Antibody Fv variants against an acyl-CoA thioesterase from Actinomycetota

Target sequence: MSGSAEGGQHLYRGRVAWVDTDASGRIHFTAAFRWAEAAEHDLLRSLGHSFHGGFPRVDVQATYRAALRFDDAFELALGVVRVGRSSIAYAWTVHTGGRPAVEGRHSVVYVGDGERPLPLPEAFRGQLAGMLQAAPDGVPPS

Starting Fv, with heavy (H:) and light (L:) chains each numbered sequentially: VH: EVQLQQSGPELVKPGASVKMSCKASGYNFVNYYINWVKQSHGKSLEWIGRIDPEDSTTFYNQKFKGKATLTVDKSSRTAHMELRSLTSADSALYFCVRPGFLSLYVLAYWGQGTTVTVSS VL: DILLTQSPAILSVSPGERVSFSCRASQSVRKELHWYQQRTNGSPRLVIKYANKLLSGIPSRFSGSGSGTDFTLSINSVESEDIADYYCQQYYSTPYTFGGGTKLEIK

All structures and binding effects described here come from prediction, and none has been measured.

1. What happens on mutating H:asparagine 31 to methionine, H:leucine 102 to aspartate, L:lysine 49 to threonine and L:tyrosine 96 to isoleucine? H:Asn31 and the H:Leu102 backbone hydrogen-bond to target Gln9, and the leucine lies against target Ala77, Leu78 and Ala91. L:Lys49 bonds to the target Asp137 backbone, while L:Tyr96 grazes target Gly98. Result: The variant scores far below the starting design, which remains the reference. No reliable pose emerges. Burying a charge at H:102 is a plausible cause, though the mutations are not tested separately.

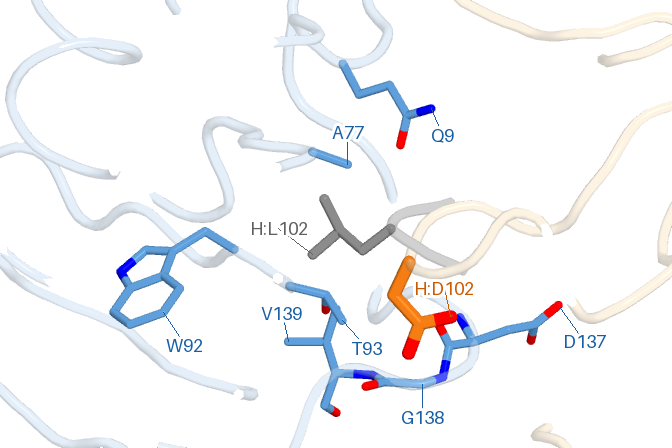
H:Leu102 to aspartate, overlaid on the reference pose near target Gln9, Ala77 and Trp92, with the old side chain gray, the new one orange and target residues blue. Dashes in these pictures mark polar contacts in a single prediction; the description keeps to bonds found in a majority of the models.

2. What about L:glutamate 32 to aspartate, shortening a side chain that rests against target Arg99? Result: The ranking is essentially unchanged, and the reference stays. Aspartate only brushes target Arg99 and Pro100, suggesting that the original packing contributes little.

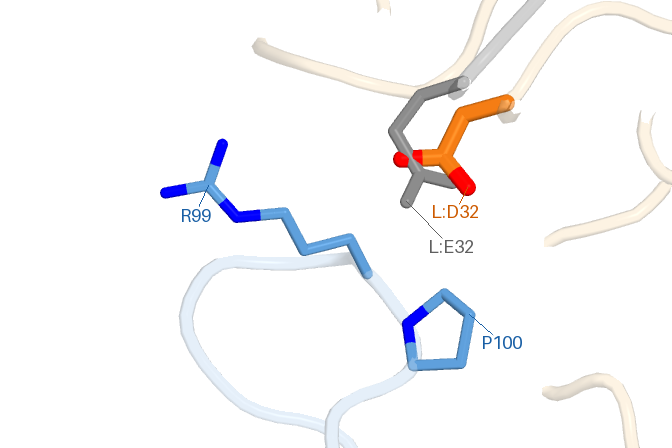
L:Glu32 to aspartate, with target Arg99 and Pro100.

3. How does the design respond to H:asparagine 31 to alanine plus H:leucine 104 to lysine? The asparagine bonds to target Gln9, and the leucine, in CDR-H3, covers target Leu11, Glu75, Ala77 and His95. Result: It ranks far worse, lacks a dependable pose and is dropped. Alanine cannot make side-chain hydrogen bonds, and lysine brings charge to a largely nonpolar patch, so either could be responsible.

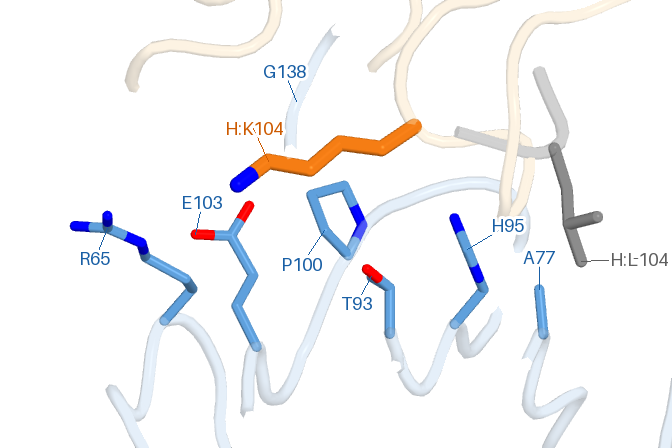
H:Leu104 to lysine, overlaid on the reference pose near target Ala77, Thr93 and His95.

4. What follows from H:tyrosine 105 to tryptophan, L:arginine 30 to tyrosine, L:glutamate 32 to leucine and L:tyrosine 92 to phenylalanine? H:Tyr105 hydrogen-bonds to target Glu75. The light-chain residues surround target Arg99, with L:Tyr92 bonding to it and L:Arg30 placing a like charge nearby. Result: The modelled interaction gets weaker, so the reference holds. H:Trp105 and L:Phe92 still pack but lose those hydrogen bonds, L:Leu32 meets target Arg99 and Pro100, and L:Tyr30 makes no lasting contact. The lost bonds may outweigh new salt bridges from H:Arg50 and H:Asp55 to target Glu75 and Arg13, respectively.

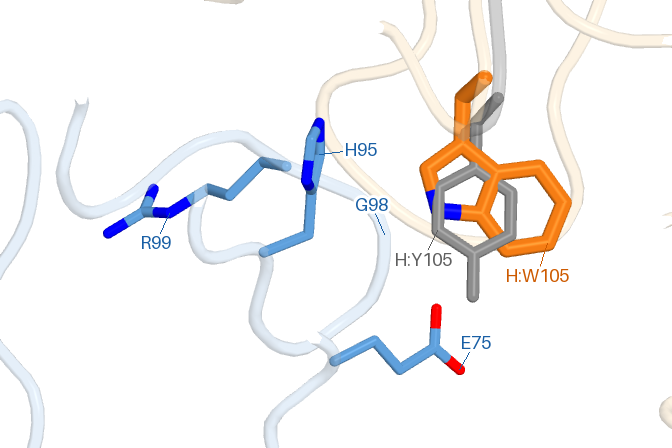
H:Tyr105 to tryptophan, with target Glu75, His95 and Gly98.

5. What is the effect of L:lysine 31 to aspartate, at a CDR-L1 position with no stable target contact? Result: This mutation is predicted to boost binding, and the variant becomes the reference. Aspartate forms a salt bridge with target Arg65, although the H:Leu104 backbone loses its bond to target His95. An acid probably suits this positively charged neighborhood better than lysine does.

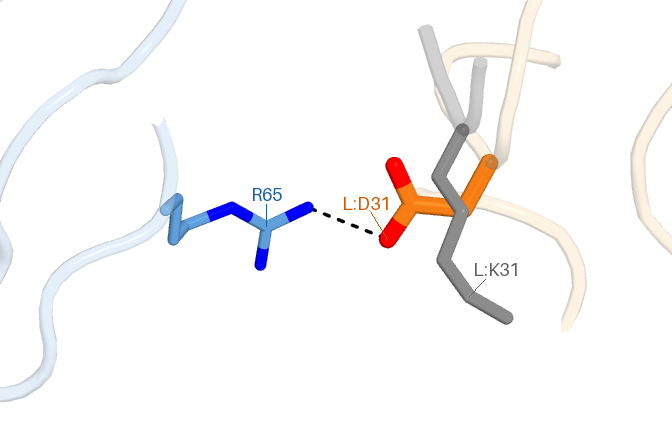
L:Lys31 to aspartate, with target Arg65.

6. How do H:glycine 100 to arginine, H:leucine 104 to histidine, L:glutamate 32 to glutamine and L:serine 56 to leucine fare together? H:Gly100 skims target Gln9 and Asp137, and H:Leu104 sits on target Glu75, Ala77 and His95. L:Glu32 lightly touches target Arg99, and L:Ser56 has no regular partner. Result: The variant falls far below the reference and is discarded. With no trustworthy pose, crowding by arginine and the loss of leucine's nonpolar packing are only candidate explanations.

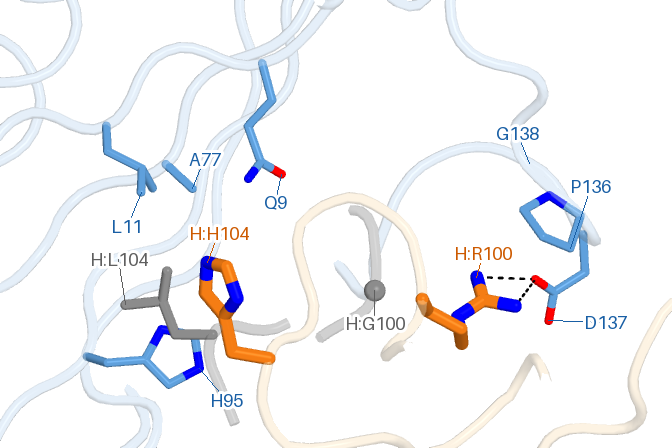
H:Leu104 to histidine and H:Gly100 to arginine, overlaid on the reference pose near target Gln9, Ala77, His95 and Asp137.

7. What comes of H:glutamate 54 to tyrosine with L:tyrosine 91 to asparagine? The CDR-H2 glutamate forms a salt bridge with target Arg13, while L:Tyr91 just reaches target Gly98. Result: The pair ranks better, and both mutations carry forward. H:Tyr54 lies against target Arg13, L:Asn91 has no steady contact, and H:Asn31 shifts its packing from target Gln9 to Leu11. An aromatic ring can pair well with arginine's flat, charged end, but the light-chain mutation may also contribute.

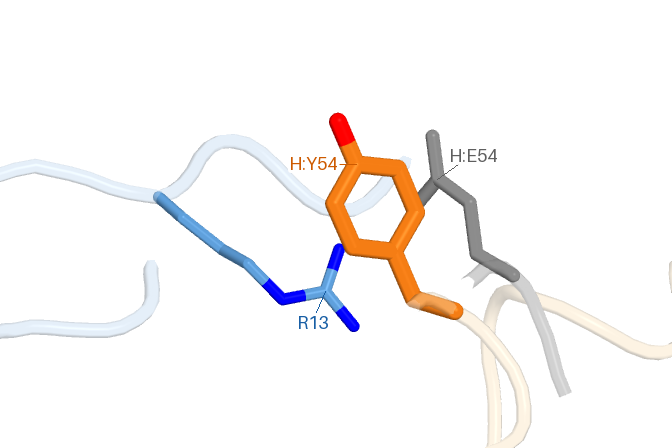
H:Glu54 to tyrosine, with target Arg13.

8. What if H:tyrosine 54 to glutamine accompanies H:leucine 102 to phenylalanine? The tyrosine rests on target Arg13, and the leucine fits against target Ala77, Leu78, Ala91 and Trp92. Result: Predicted binding diminishes, and neither mutation is kept. H:Gln54 hydrogen-bonds to target Arg13. The pose shifts, with H:Phe102 leaving target Ala77 and Leu78 for Gly79, Gln133 and Pro136 and losing its backbone bond to target Gln9. Phenylalanine may be too bulky here, though losing the ring at H:54 could also matter.

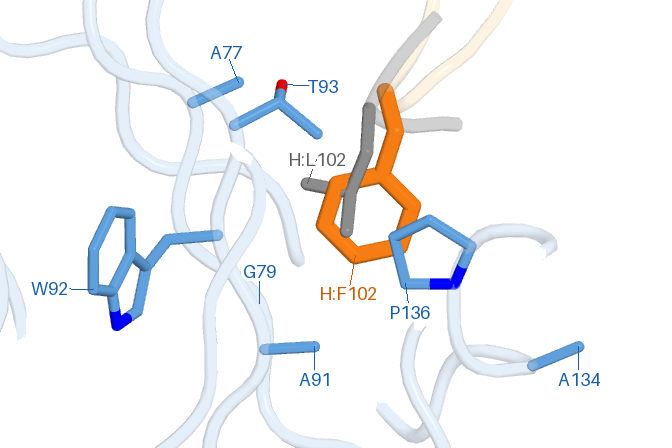
H:Leu102 to phenylalanine, with target Ala77, Gly79, Trp92 and Pro136.

9. Does anything change with L:serine 93 to alanine, where the CDR-L3 serine grazes target Arg99? Result: The variant scores level with the reference, which is retained. Alanine makes no persistent contact, so the serine hydroxyl seems dispensable.

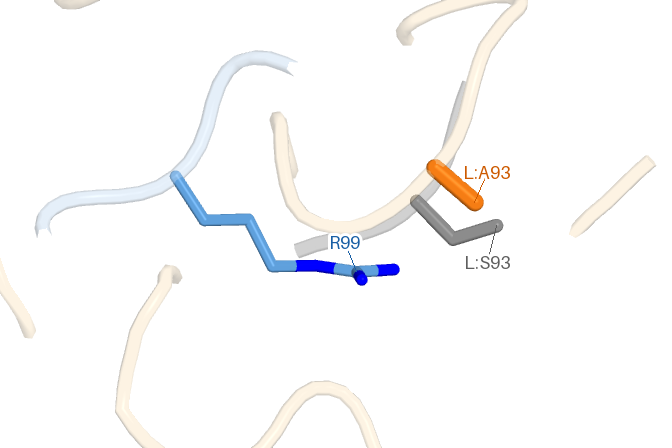
L:Ser93 to alanine, with target Arg99.

10. How does H:phenylalanine 101 to methionine compare? This CDR-H3 ring lies across target Gln9, Gly79, Val81 and Gln133. Result: Methionine ranks worse, so phenylalanine stays. The new side chain keeps target Gln9 and Gly79 and reaches Pro136, but gives up Val81 and Gln133. Neighboring H:Leu102 also loses target Trp92. A broad, rigid ring likely fills this surface better than a flexible chain.

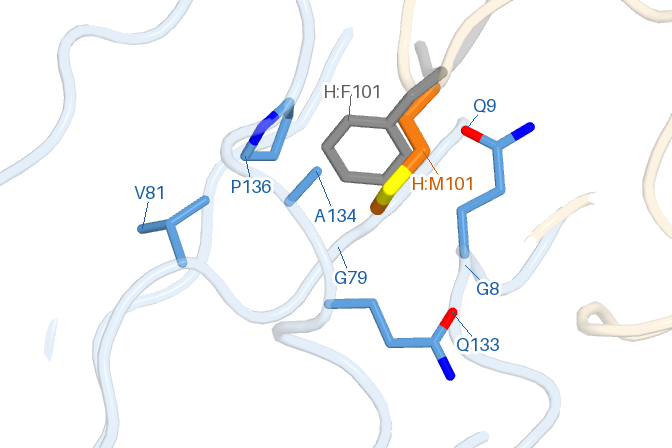
H:Phe101 to methionine, with target Gln9, Gly79, Val81, Gln133 and Pro136.

11. What happens with H:asparagine 28 to serine, H:tyrosine 32 to phenylalanine, H:glycine 100 to alanine and H:leucine 107 to isoleucine? H:Asn28 brushes target Gly7, H:Tyr32 leans on target Gln9, H:Gly100 skims that same glutamine, and H:Leu107 has no stable contact. Result: The modelled interaction gets stronger, making this the reference. H:Ser28 bonds backbone to backbone with target Gly7, and H:Phe32 covers target Gly8 as well as Gln9. H:Asn31 adds packing on target His10 and a bond to the target Leu11 backbone, while H:Leu104 bonds to target His95 again. Contacts at H:100 and H:107 hardly change. CDR-H1 appears to fit the target's N-terminal stretch more closely, but no single mutation can be credited.

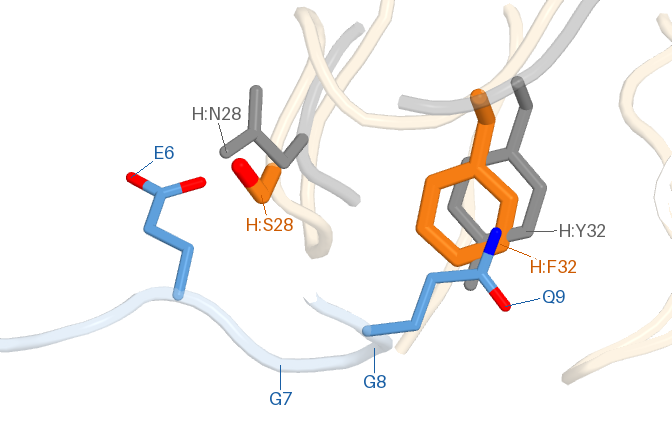
H:Asn28 to serine and H:Tyr32 to phenylalanine, with target Gly7, Gly8 and Gln9.

12. What about H:valine 30 to isoleucine, L:glutamate 32 to aspartate, L:leucine 55 to methionine and L:tyrosine 96 to tryptophan? L:Glu32 now forms a salt bridge with target Arg99. H:Val30 and L:Leu55 lightly touch target Arg13 and Gly138, respectively, and L:Tyr96 has no steady partner. Result: The ranking barely moves, and the reference stands. Aspartate preserves the salt bridge and the other new residues make no lasting contact, so either acid seems adequate at L:32.

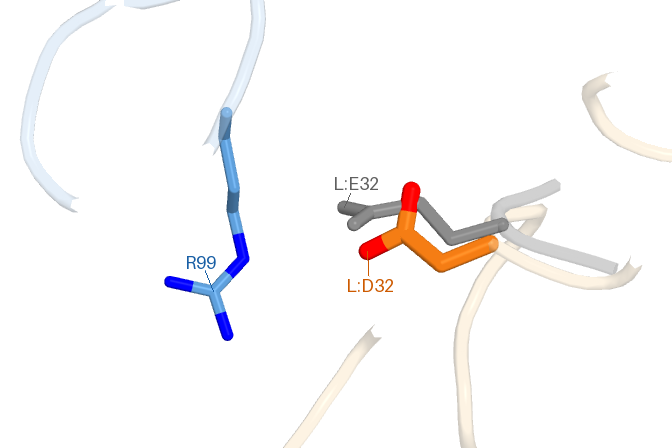
L:Glu32 to aspartate, with target Arg99.

13. What follows from H:tyrosine 27 to arginine, H:tyrosine 54 to tryptophan, H:phenylalanine 101 to histidine and L:tyrosine 92 to glutamate? H:Tyr27 grazes target Glu6 and Gly7, H:Tyr54 rests on target Arg13, and H:Phe101 spans target Gln9, Gly79, Val81 and Gln133. L:Tyr92 lies against target Arg99. Result: The variant scores far below the reference and is set aside. H:Arg27 makes only glancing contacts, and H:Trp54 stays on target Arg13. L:Glu92 gains a salt bridge to target Arg99 as L:Glu32 loses its own. H:His101 bonds to target Gln133 and Asp137 but leaves Gln9, Gly79 and Val81. That lost packing is a likely contributor, in line with the methionine result.

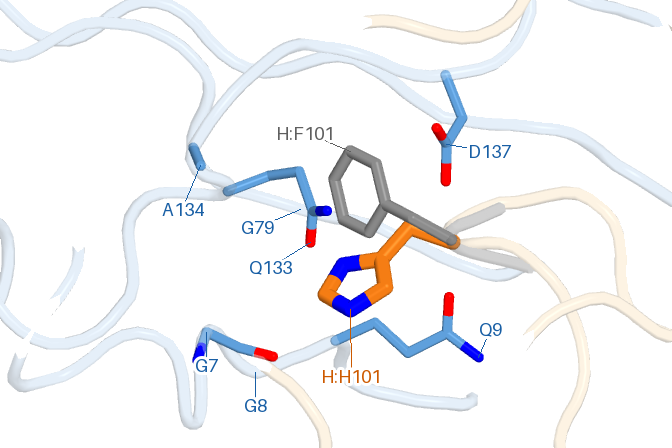
H:Phe101 to histidine, with target Gln9, Gly79, Gln133 and Asp137.

14. How do H:alanine 100 to glutamate and H:leucine 102 to isoleucine fare? The alanine brushes target Gln9. The leucine nestles among target Ala77, Leu78, Ala91, Trp92 and Pro136, with backbone bonds to target Gln9, Thr93 and His95. Result: The pair ranks far worse and is not adopted. H:Glu100 finds no stable partner, and H:Ile102 keeps the packing but loses the bond to target His95. H:Asn31 leaves target His10, while L:Lys53 gains a salt bridge to target Glu103. These modest changes do not explain so large a drop, though an unpaired charge or isoleucine's branching might strain the loop.

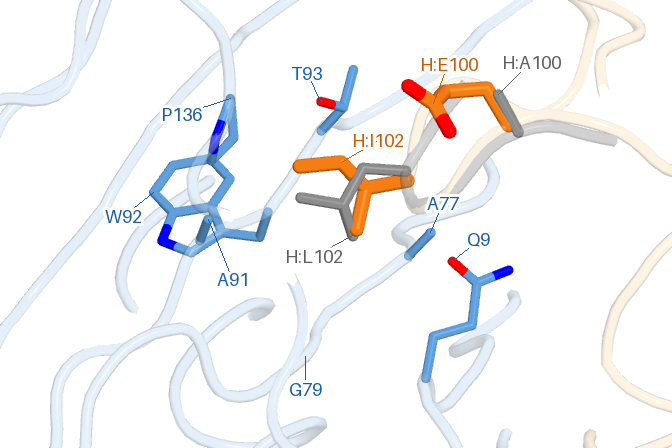
H:Leu102 to isoleucine and H:Ala100 to glutamate, with target Gln9, Ala77, Trp92 and Thr93.

Variant 11 is the best overall, ranking far better than the start with a confidently predicted interface. It carries H:Ser28, H:Phe32, H:Tyr54, H:Ala100, H:Ile107, L:Asp31 and L:Asn91.

Final sequence: VH: EVQLQQSGPELVKPGASVKMSCKASGYSFVNFYINWVKQSHGKSLEWIGRIDPYDSTTFYNQKFKGKATLTVDKSSRTAHMELRSLTSADSALYFCVRPAFLSLYVIAYWGQGTTVTVSS VL: DILLTQSPAILSVSPGERVSFSCRASQSVRDELHWYQQRTNGSPRLVIKYANKLLSGIPSRFSGSGSGTDFTLSINSVESEDIADYYCQQNYSTPYTFGGGTKLEIK

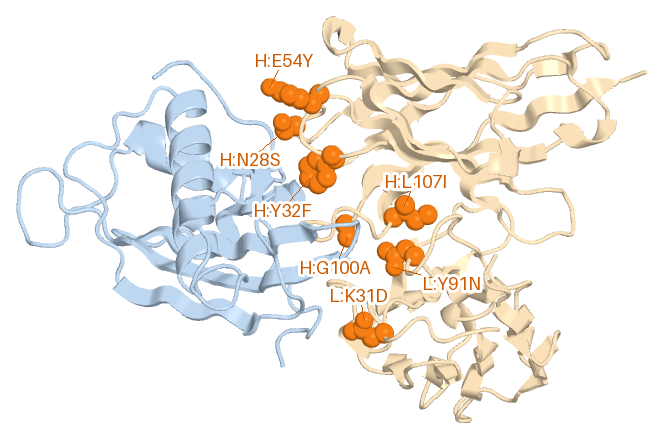
The final complex, with the target pale blue, the binder pale orange and side chains that differ from the start as orange spheres.

The predictions favor a nonpolar CDR-H3 core on the target's strands: phenylalanine at H:101, leucines at H:102 and H:104, and a small residue at H:100. Around it, they favor H:Asn31 bonding along target Gln9 to Leu11, with H:Ser28 and H:Phe32 alongside, and H:Tyr33 and H:Tyr105 bonding to target Glu75.

The target's arginines appear to suit acids and aromatic rings. H:Asp52 and H:Tyr54 meet target Arg13, while an acid at L:32 and L:Tyr92 meet target Arg99. Aspartate is preferred over lysine at L:31, although its bridge to target Arg65 is not evident in the final model.

The predictions argue against adding charge at H:100, H:102 or H:104, reshaping H:Leu102, replacing H:Phe101 with methionine or histidine, and giving up the hydrogen bonds of H:Asn31 or H:Tyr105. Of these changes, only methionine at H:101 is tested alone, so the other cautions are inferred from combined mutations.